The target is a HicB-like antitoxin of toxin-antitoxin system domain-containing protein.

Target sequence: MSEYMISINIEHLDEGGYRATSDSIQGLIAQGRTIAETMEIAQDVAKKLIESYFEHGDPLPEQMVPSTRLIKNIRIPVSVTV

Starting antibody Fv, with each chain numbered sequentially: VH: QITLKESGPTLVKPTQTLTLTCTFSGFLLSTDQVDASWIRQPPGKALEWLASIAYNDLKVYNPSLKSRLTVTKDTSKNQVVLTMTNMDPVDTATYYCARQSFQSFAYWGQGTLVTVSS VL: DIQMTQSPSSLSTSVGDRVTITCRASQDIRSNLAWYQQKPGKAPKLLIYDATSLQSGVASRFSGSGSGTDFTFTISSLQPEDVATYFCQQTLMPPFTFGQGTKLEIK

Co-folded model of the target and the binder:
Amino acid sequence: MSEYMISINIEHLDEGGYRATSDSIQGLIAQGRTIAETMEIAQDVAKKLIESYFEHGDPLPEQMVPSTRLIKNIRIPVSVTV
Amino acid sequence: QITLKESGPTLVKPTQTLTLTCTFSGFLLSTDQVDASWIRQPPGKALEWLASIAYNDLKVYNPSLKSRLTVTKDTSKNQVVLTMTNMDPVDTATYYCARQSFQSFAYWGQGTLVTVSS
Amino acid sequence: DIQMTQSPSSLSTSVGDRVTITCRASQDIRSNLAWYQQKPGKAPKLLIYDATSLQSGVASRFSGSGSGTDFTFTISSLQPEDVATYFCQQTLMPPFTFGQGTKLEIK
């Protein structure tokens, strides 16, 4: 099992909710109600796309590399009730 | 009031290329955050999603048909265009364009039946 | 691809009856499910999105429930105008896939 780091773009939609897309994985699109949910769905979609590349022998996207030993400054969305 | 209308040929011969146009009214593809999709339905069978084009021109295709499909947007005419190459009798279906919201389809055109036969 | 399996494939009931249609996804789709009604010769009409949310302009006798892989569509009291084929669709990820449909008829 290998772990890959990908980058995503998340934007707020006029109709509400959020959409994730990726510059590193063409065809990644995910939508959710919160940033956190959208990130979870994007990860699920990315997993399926990466597995499809391996299954069909397609080359991995150029920006996909196995993770390194230490990753700093990761931003995580947090939903709170106030 | 949002409407969508499909236009294009209703009869196509095998191996030919199908081009369908969806014309939108009630919003502008140039300025509104609108995603468009093409979906087909063979007679008596389930719906099959073909392709989507997002407001920012991101294109997503059904993998089983990707080599045969191209979707484009002409914002000056407020139109989305589907091209499908190498048509075969099994591609006989009603073709719909739809407006996508939360990846479901709230607005549909009336559909156009495309028959592929010699 | 995420497969959507509907049951039953057809259903015949009486006006006023409660109708239940189920849809199963081949993998967890959270609440990313839509239900459509399609009458012969017409485009599908969206009834329910996000598994439980009623689309604007849709009668309140229609409802949806479920999450994960198992989903249910209900008509609380069948009306004559509800004769149609009903489809579910997963809305999680491309390729967006539809159930084969349930043809609903009145006895």

All structures and outcomes here are computed predictions, with no experiment behind them.

Are isoleucine in place of heavy-chain Leu58 and asparagine in place of heavy-chain Gln103 likely to hurt the interaction? Yes, the prediction is that they do. Neither the starting design nor this mutant settles into a reliable pose, so there are no contacts to explain why. The starting design remains the running best.

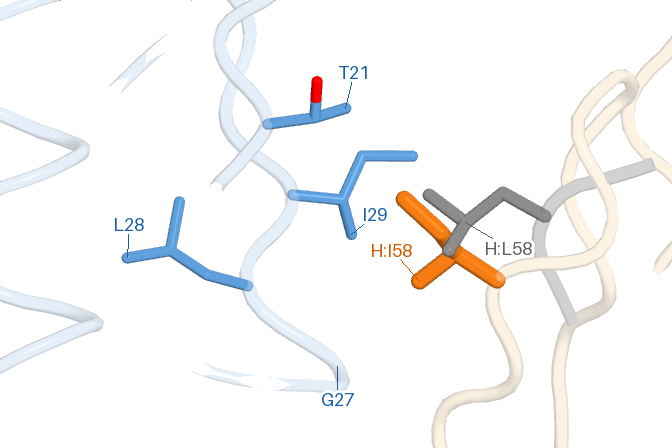
Isoleucine (orange) in place of heavy-chain Leu58 (gray), with target Thr21, Gly27, Leu28 and Ile29 in blue. These views use one predicted model apiece and draw its polar contacts as dashes; only those that persist from model to model count as bonds in the text.

Would ordering methionine in place of heavy-chain Gln33, tyrosine in place of light-chain Leu92 and arginine in place of light-chain Met93 give a better binder? No, it is predicted to give a worse one. The antibody's placement is still uncertain, which leaves no structural account of these CDR-H1 and CDR-L3 replacements. All three are dropped.

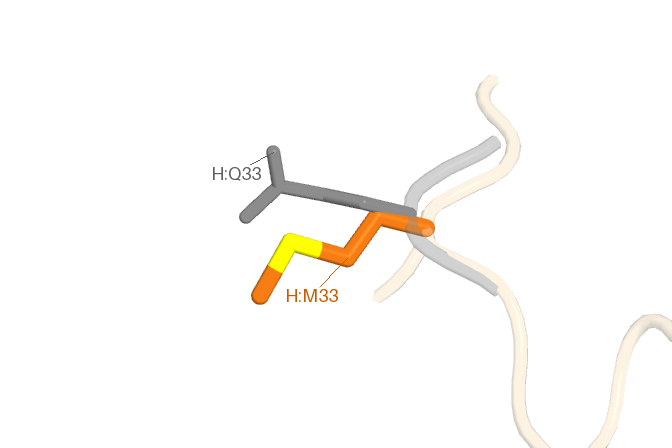
Methionine in place of heavy-chain Gln33, with the old binder laid onto the new pose.

True or false: serine in place of heavy-chain Asp35, with histidine in place of heavy-chain Leu58, would outperform the running best. False, it is expected to underperform. The mutant removes a negative charge from CDR-H1 and makes CDR-H2 more polar, but without a trustworthy pose we cannot say which matters. Neither replacement stays.

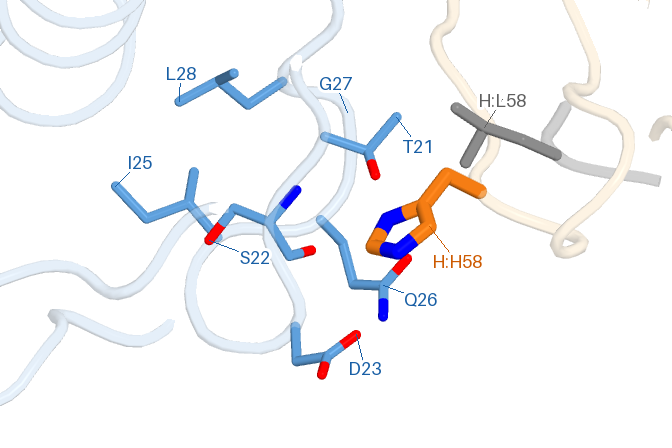
Histidine in place of heavy-chain Leu58, near target Thr21, Asp23 and Gln26.

Is tryptophan in place of heavy-chain Phe102 likely to hurt the interaction? No, it is predicted to help, and it becomes the running best.

A credible pose now emerges. In CDR-H3, Trp102 lies against target Gly16, Gly17, Gly32 and Arg33, while its backbone hydrogen-bonds to target Glu15. Glycines have no side chain, so they leave the strand backbone exposed as a flat surface. Tryptophan's broad double ring plausibly covers that surface better than phenylalanine can.

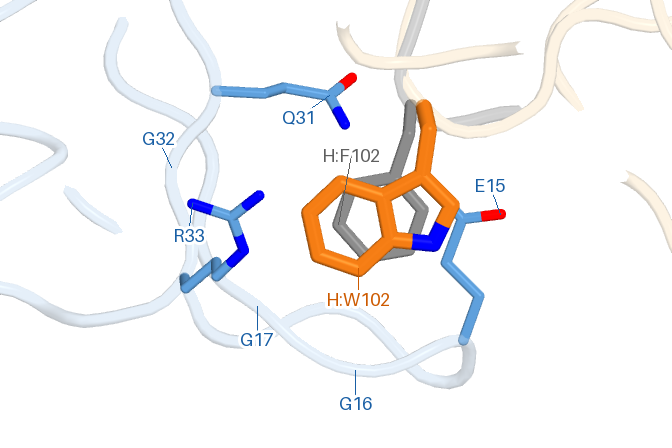
Tryptophan in place of heavy-chain Phe102, with target Glu15, Gly16, Gly17, Gly32 and Arg33.

Would phenylalanine in place of heavy-chain Ala54 and leucine in place of heavy-chain Gln103 give a better binder? Yes, modelled binding improves, and both carry forward.

Ala54 in CDR-H2 only grazes target Arg19, whereas phenylalanine reaches across both Arg19 and Ile29. An aromatic ring suits the flat end of an arginine as well as a hydrophobic isoleucine. Leu103 rests on target Gln31, as the glutamine did. The added packing suggests a role for Phe54, though the two replacements are not tested apart.

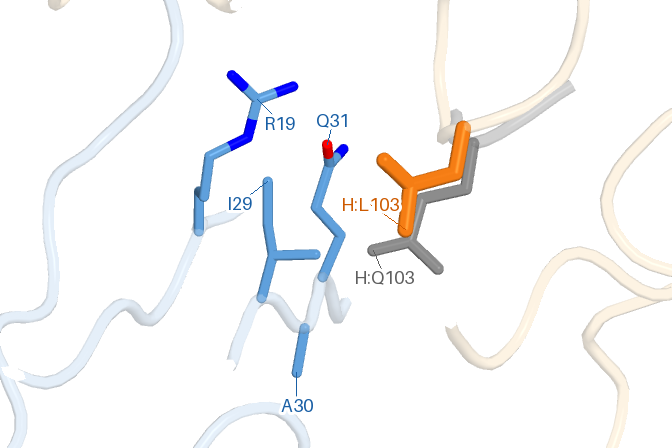
Leucine in place of heavy-chain Gln103, with target Arg19, Ile29, Ala30 and Gln31.

True or false: leucine in place of heavy-chain Gln100, with proline in place of light-chain Asp28, would beat the running best. True, it is predicted to bind better, and both are kept.

The contacts do not explain this gain. Position 100 has no lasting contact with the target in either form, and position 28 just brushes target Lys48 before and after. Proline might stiffen CDR-L1 and leucine might support CDR-H3, but both ideas are conjecture.

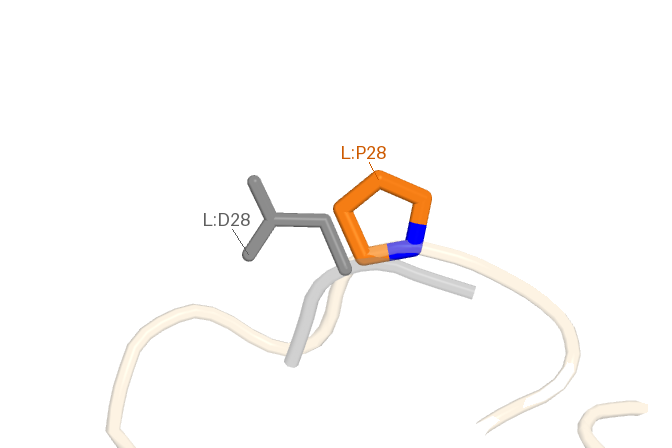
Proline in place of light-chain Asp28.

Is binding likely to suffer from lysine in place of heavy-chain Leu58, histidine in place of light-chain Asn32 and serine in place of light-chain Thr52? No, it is expected to stay about the same, so the running best stands.

Lys58 keeps leucine's contact with target Ile29, adds Thr21 and hydrogen-bonds to the backbone of Gln26. His32 reaches target Ile41, where asparagine had no steady partner, and position 52 stays out of contact. Heavy-chain Trp102 gains some packing, while heavy-chain Gln33 loses target Leu13. Extra contacts do not guarantee a better prediction.

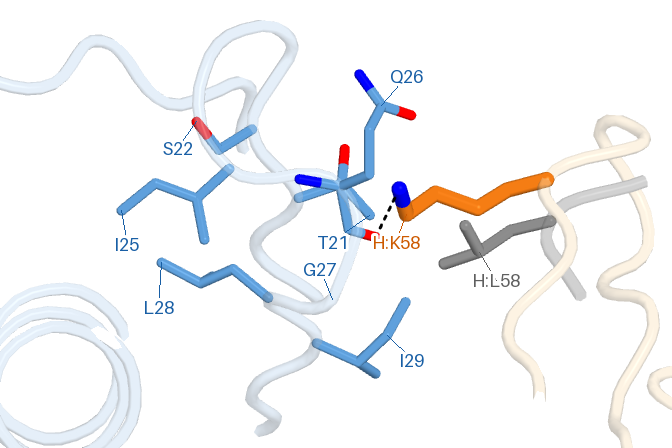
Lysine in place of heavy-chain Leu58, with target Thr21, Gln26 and Ile29.

Would ordering phenylalanine in place of both heavy-chain Tyr55 and light-chain Asn32 give a better binder? No, the prediction is an equivalent one, and neither is kept.

Losing the tyrosine hydroxyl removes a hydrogen bond to target Glu11, although the ring still rests there and now also meets Leu13. Phe32 picks up target Ile41, and heavy-chain Trp102 adds packing against target Glu15 and Gln31. These gains may simply offset the missing bond.

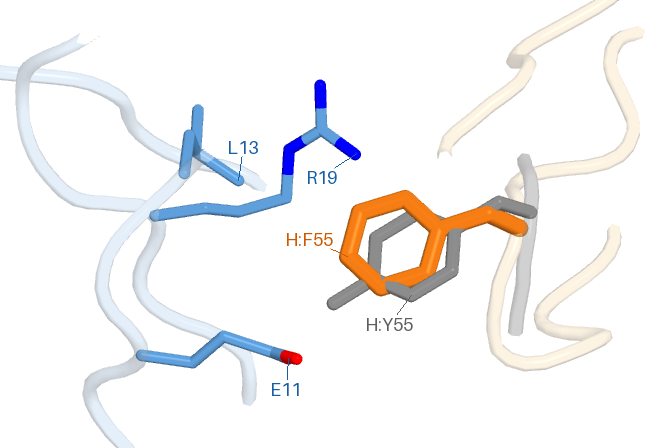
Phenylalanine in place of heavy-chain Tyr55, with target Glu11, Leu13 and Arg19.

True or false: alanine in place of heavy-chain Ser30, lysine in place of heavy-chain Leu58 and serine in place of light-chain Arg30 would outperform the running best. False, computed binding is worse, and the mutant is set aside.

Light-chain Arg30 forms salt bridges with Glu40 and Asp44 on the target helix and leans on Ile41. Short, neutral serine loses all of this, which is the likeliest cause. Lys58 again finds target Thr21 and Gln26 but gives up Ile29, and heavy-chain Gln33 loses target Leu13. Heavy-chain position 30 has no steady contact either way.

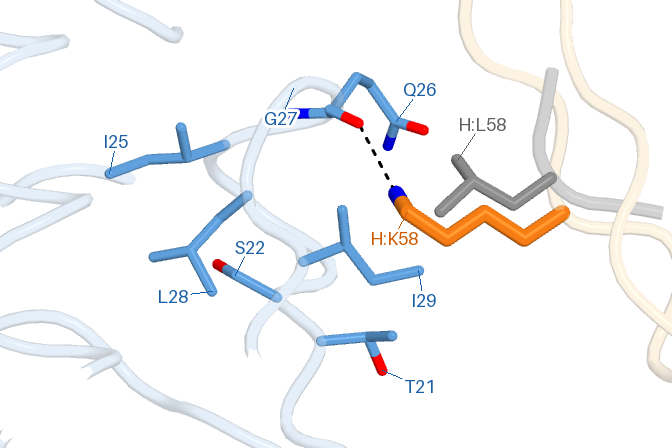
Lysine in place of heavy-chain Leu58, near target Thr21, Ser22, Gln26 and Ile29.

Are lysine in place of heavy-chain Leu58, arginine in place of heavy-chain Ser104 and histidine in place of light-chain Asn32 likely to hurt? No, they are predicted to help, and all three join the running best.

Lys58 lies along target Thr21 and Ile29 and bonds to the Gln26 backbone, a good use of a long hydrocarbon stem with a polar tip. His32 again meets target Ile41. Heavy-chain Trp102 gains packing on target Glu15, and heavy-chain Gln33 loses target Leu13.

Lys58 and His32 only tied when they came with light-chain Ser52, so the difference may lie in adding Arg104 or keeping Thr52. Like the serine it replaces, Arg104 makes no steady target contact, so any benefit from it is presumably indirect.

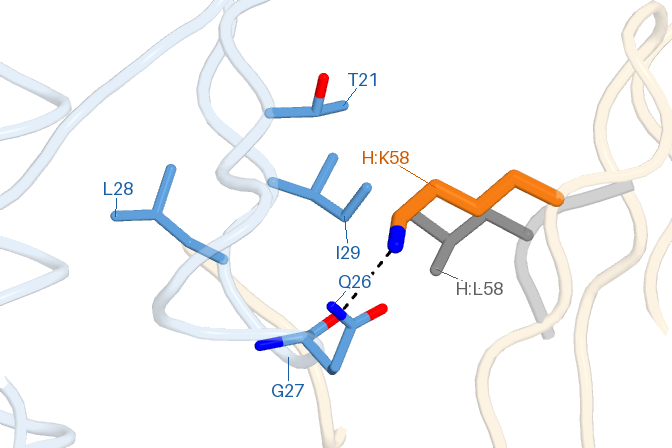
Lysine in place of heavy-chain Leu58, beside target Thr21 and Gln26 through Ile29.

Would methionine in place of heavy-chain Gln33 and alanine in place of light-chain His32 give a better binder? No, a worse one is predicted, and both are discarded.

Methionine touches target Leu13 and Asp14 but cannot reproduce glutamine's hydrogen bond to the Asp14 backbone. Alanine falls short of target Ile41, and light-chain Ile2 and Gln27 lose their hold on target Lys48. The losses on either chain could account for the decline.

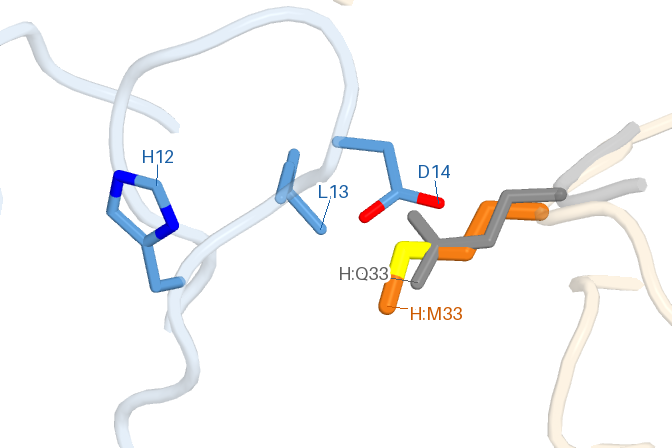
Methionine in place of heavy-chain Gln33, with target His12, Leu13 and Asp14.

True or false: glycine in place of heavy-chain Ser101, with isoleucine in place of light-chain Leu92, would beat the running best. False, it is expected to bind less well, so nothing carries forward.

Ser101 hydrogen-bonds to target Glu15, while glycine only skims the surface. Leu92 sits against target Val45 and Lys48, while isoleucine, which branches closer to the backbone, meets Ile41 instead. The pose shifts too: heavy-chain Lys58 trades target Gln26 and Ile29 for a salt bridge with Asp23, which apparently does not make up for the losses.

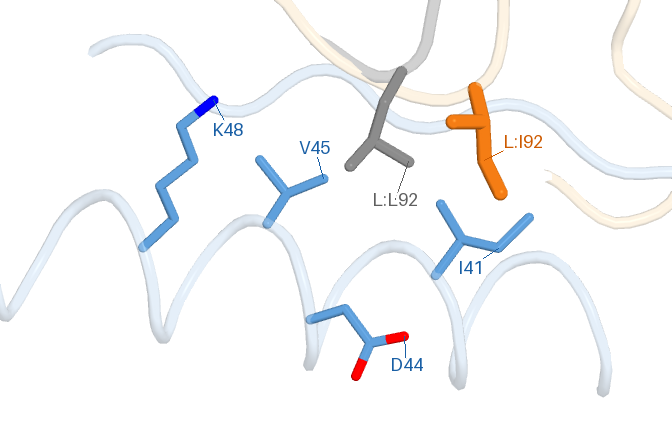
Isoleucine in place of light-chain Leu92, with target Ile41, Asp44, Val45 and Lys48.

On the heavy chain, are tyrosine in place of Gln33, serine in place of Trp102 and lysine in place of Leu103 likely to hurt the interaction? Yes, predicted binding is far worse, and the running best stays.

No reliable pose survives. The mutant takes the large ring off the target's glycines, puts a charge where leucine met target Ile29 and Gln31, and removes the glutamine that bonded to target Asp14. Losing tryptophan is a strong suspect given its earlier effect alone, but all three may contribute.

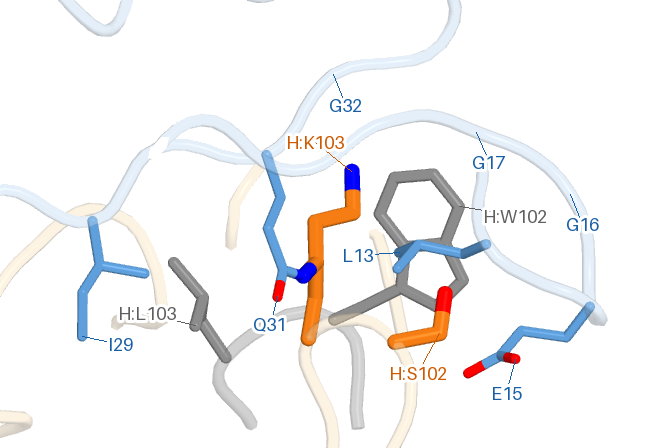
Serine in place of heavy-chain Trp102 and lysine in place of heavy-chain Leu103, with target Gly16, Gly17, Ile29, Gln31 and Gly32.

Would ordering aspartate in place of heavy-chain Asn56 give a better binder? No, it is modelled as roughly equivalent and is not adopted.

Asn56 makes only glancing contact with target Glu11. Aspartate puts a like charge beside that glutamate, and heavy-chain Lys58 loses its bond to the target Gln26 backbone. Neither costs much here, perhaps because water screens the repulsion at the edge of the interface.

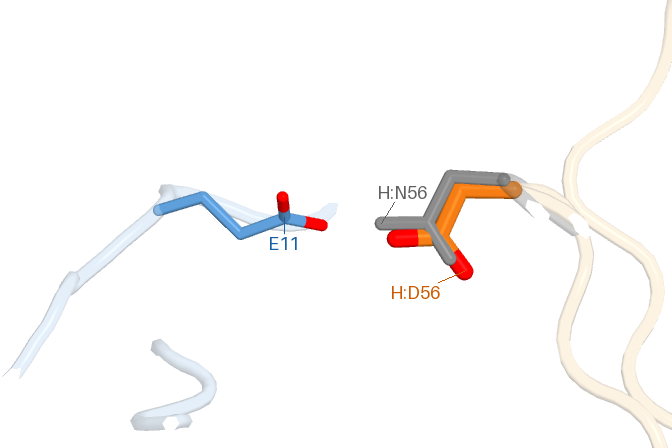
Aspartate in place of heavy-chain Asn56, with target Glu11.

True or false: aspartate in place of heavy-chain Trp102, with tyrosine in place of light-chain Pro94, would outperform the running best. False, it is predicted to fall far behind and is dropped.

The antibody can no longer be placed with confidence. Aspartate is probably too small to cover the glycine patch, and it brings a negative charge toward target Glu15. Tyrosine replaces a proline that rested on target Ile29 and may have shaped CDR-L3, so the blame could be shared.

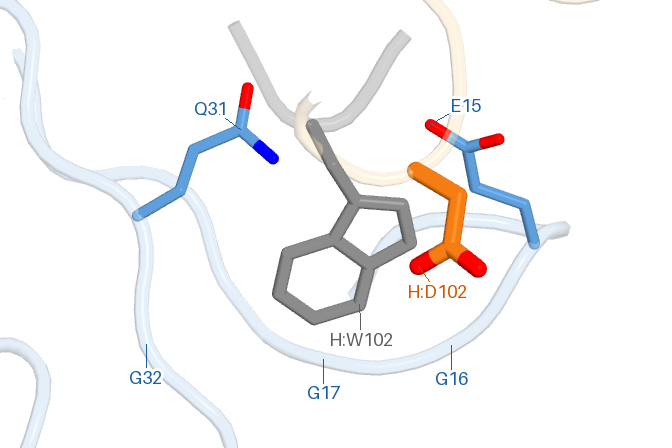
Aspartate in place of heavy-chain Trp102, laid onto the earlier design's pose, with target Glu15, Gly16, Gly17, Gln31 and Gly32.

Is the interaction likely to suffer from proline in place of heavy-chain Tyr55 and valine in place of light-chain Leu92? Yes, the predicted loss is large, and neither is kept.

Again there is no dependable pose. Proline cannot supply tyrosine's ring or its hydrogen bond to target Glu11, and it may distort CDR-H2. Valine is shorter than leucine and may miss target Val45 and Lys48. Their separate effects are unknown.

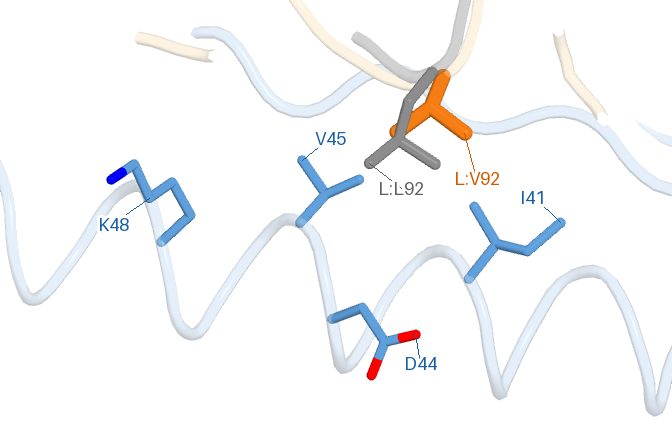
Valine in place of light-chain Leu92, with target Ile41, Asp44, Val45 and Lys48.

The best design overall carries heavy-chain Phe54, Lys58, Leu100, Trp102, Leu103 and Arg104, with light-chain Pro28 and His32. It is predicted to bind far better than the starting design, with moderate confidence in the interface.

Final sequence: VH: QITLKESGPTLVKPTQTLTLTCTFSGFLLSTDQVDASWIRQPPGKALEWLASIFYNDKKVYNPSLKSRLTVTKDTSKNQVVLTMTNMDPVDTATYYCARLSWLRFAYWGQGTLVTVSS VL: DIQMTQSPSSLSTSVGDRVTITCRASQPIRSHLAWYQQKPGKAPKLLIYDATSLQSGVASRFSGSGSGTDFTFTISSLQPEDVATYFCQQTLMPPFTFGQGTKLEIK

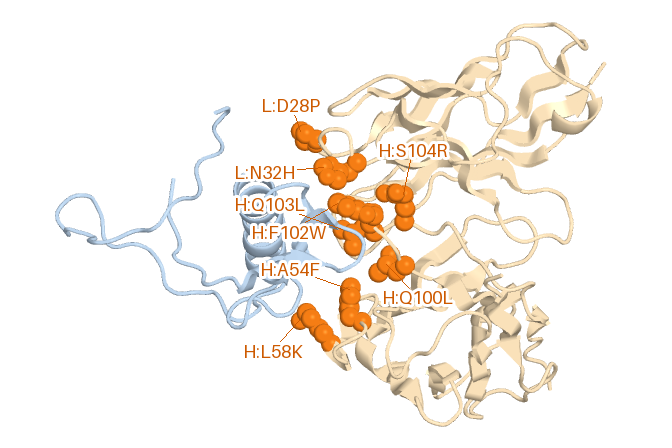
The whole final complex, with the target pale blue, the binder pale orange and the side chains that differ from the start as orange spheres.

So what does this target want? The predictions most clearly favor a large, flat aromatic at heavy-chain 102, with tryptophan covering target Gly16, Gly17 and Gly32. Nearby, they favor hydrophobic side chains at heavy-chain 54 and 103, against target Arg19, Ile29 and Gln31. Polar heavy-chain residues surround this core: Asp35 pairs with target Arg19, while Gln33, Tyr55, Lys58 and Ser101 hydrogen-bond to target Asp14, Glu11, Gln26 and Glu15, respectively.

Along the target helix, the favored light chain offers a positive Arg30 to Glu40, the ring of His32 to Ile41, and hydrophobic Leu92 and Met93 to Val45 and Lys48. The predictions argue against small polar residues at heavy-chain 102, proline at heavy-chain 55, losing light-chain Arg30, and valine or isoleucine at light-chain 92, although each of these warnings comes from mutants with more than one replacement.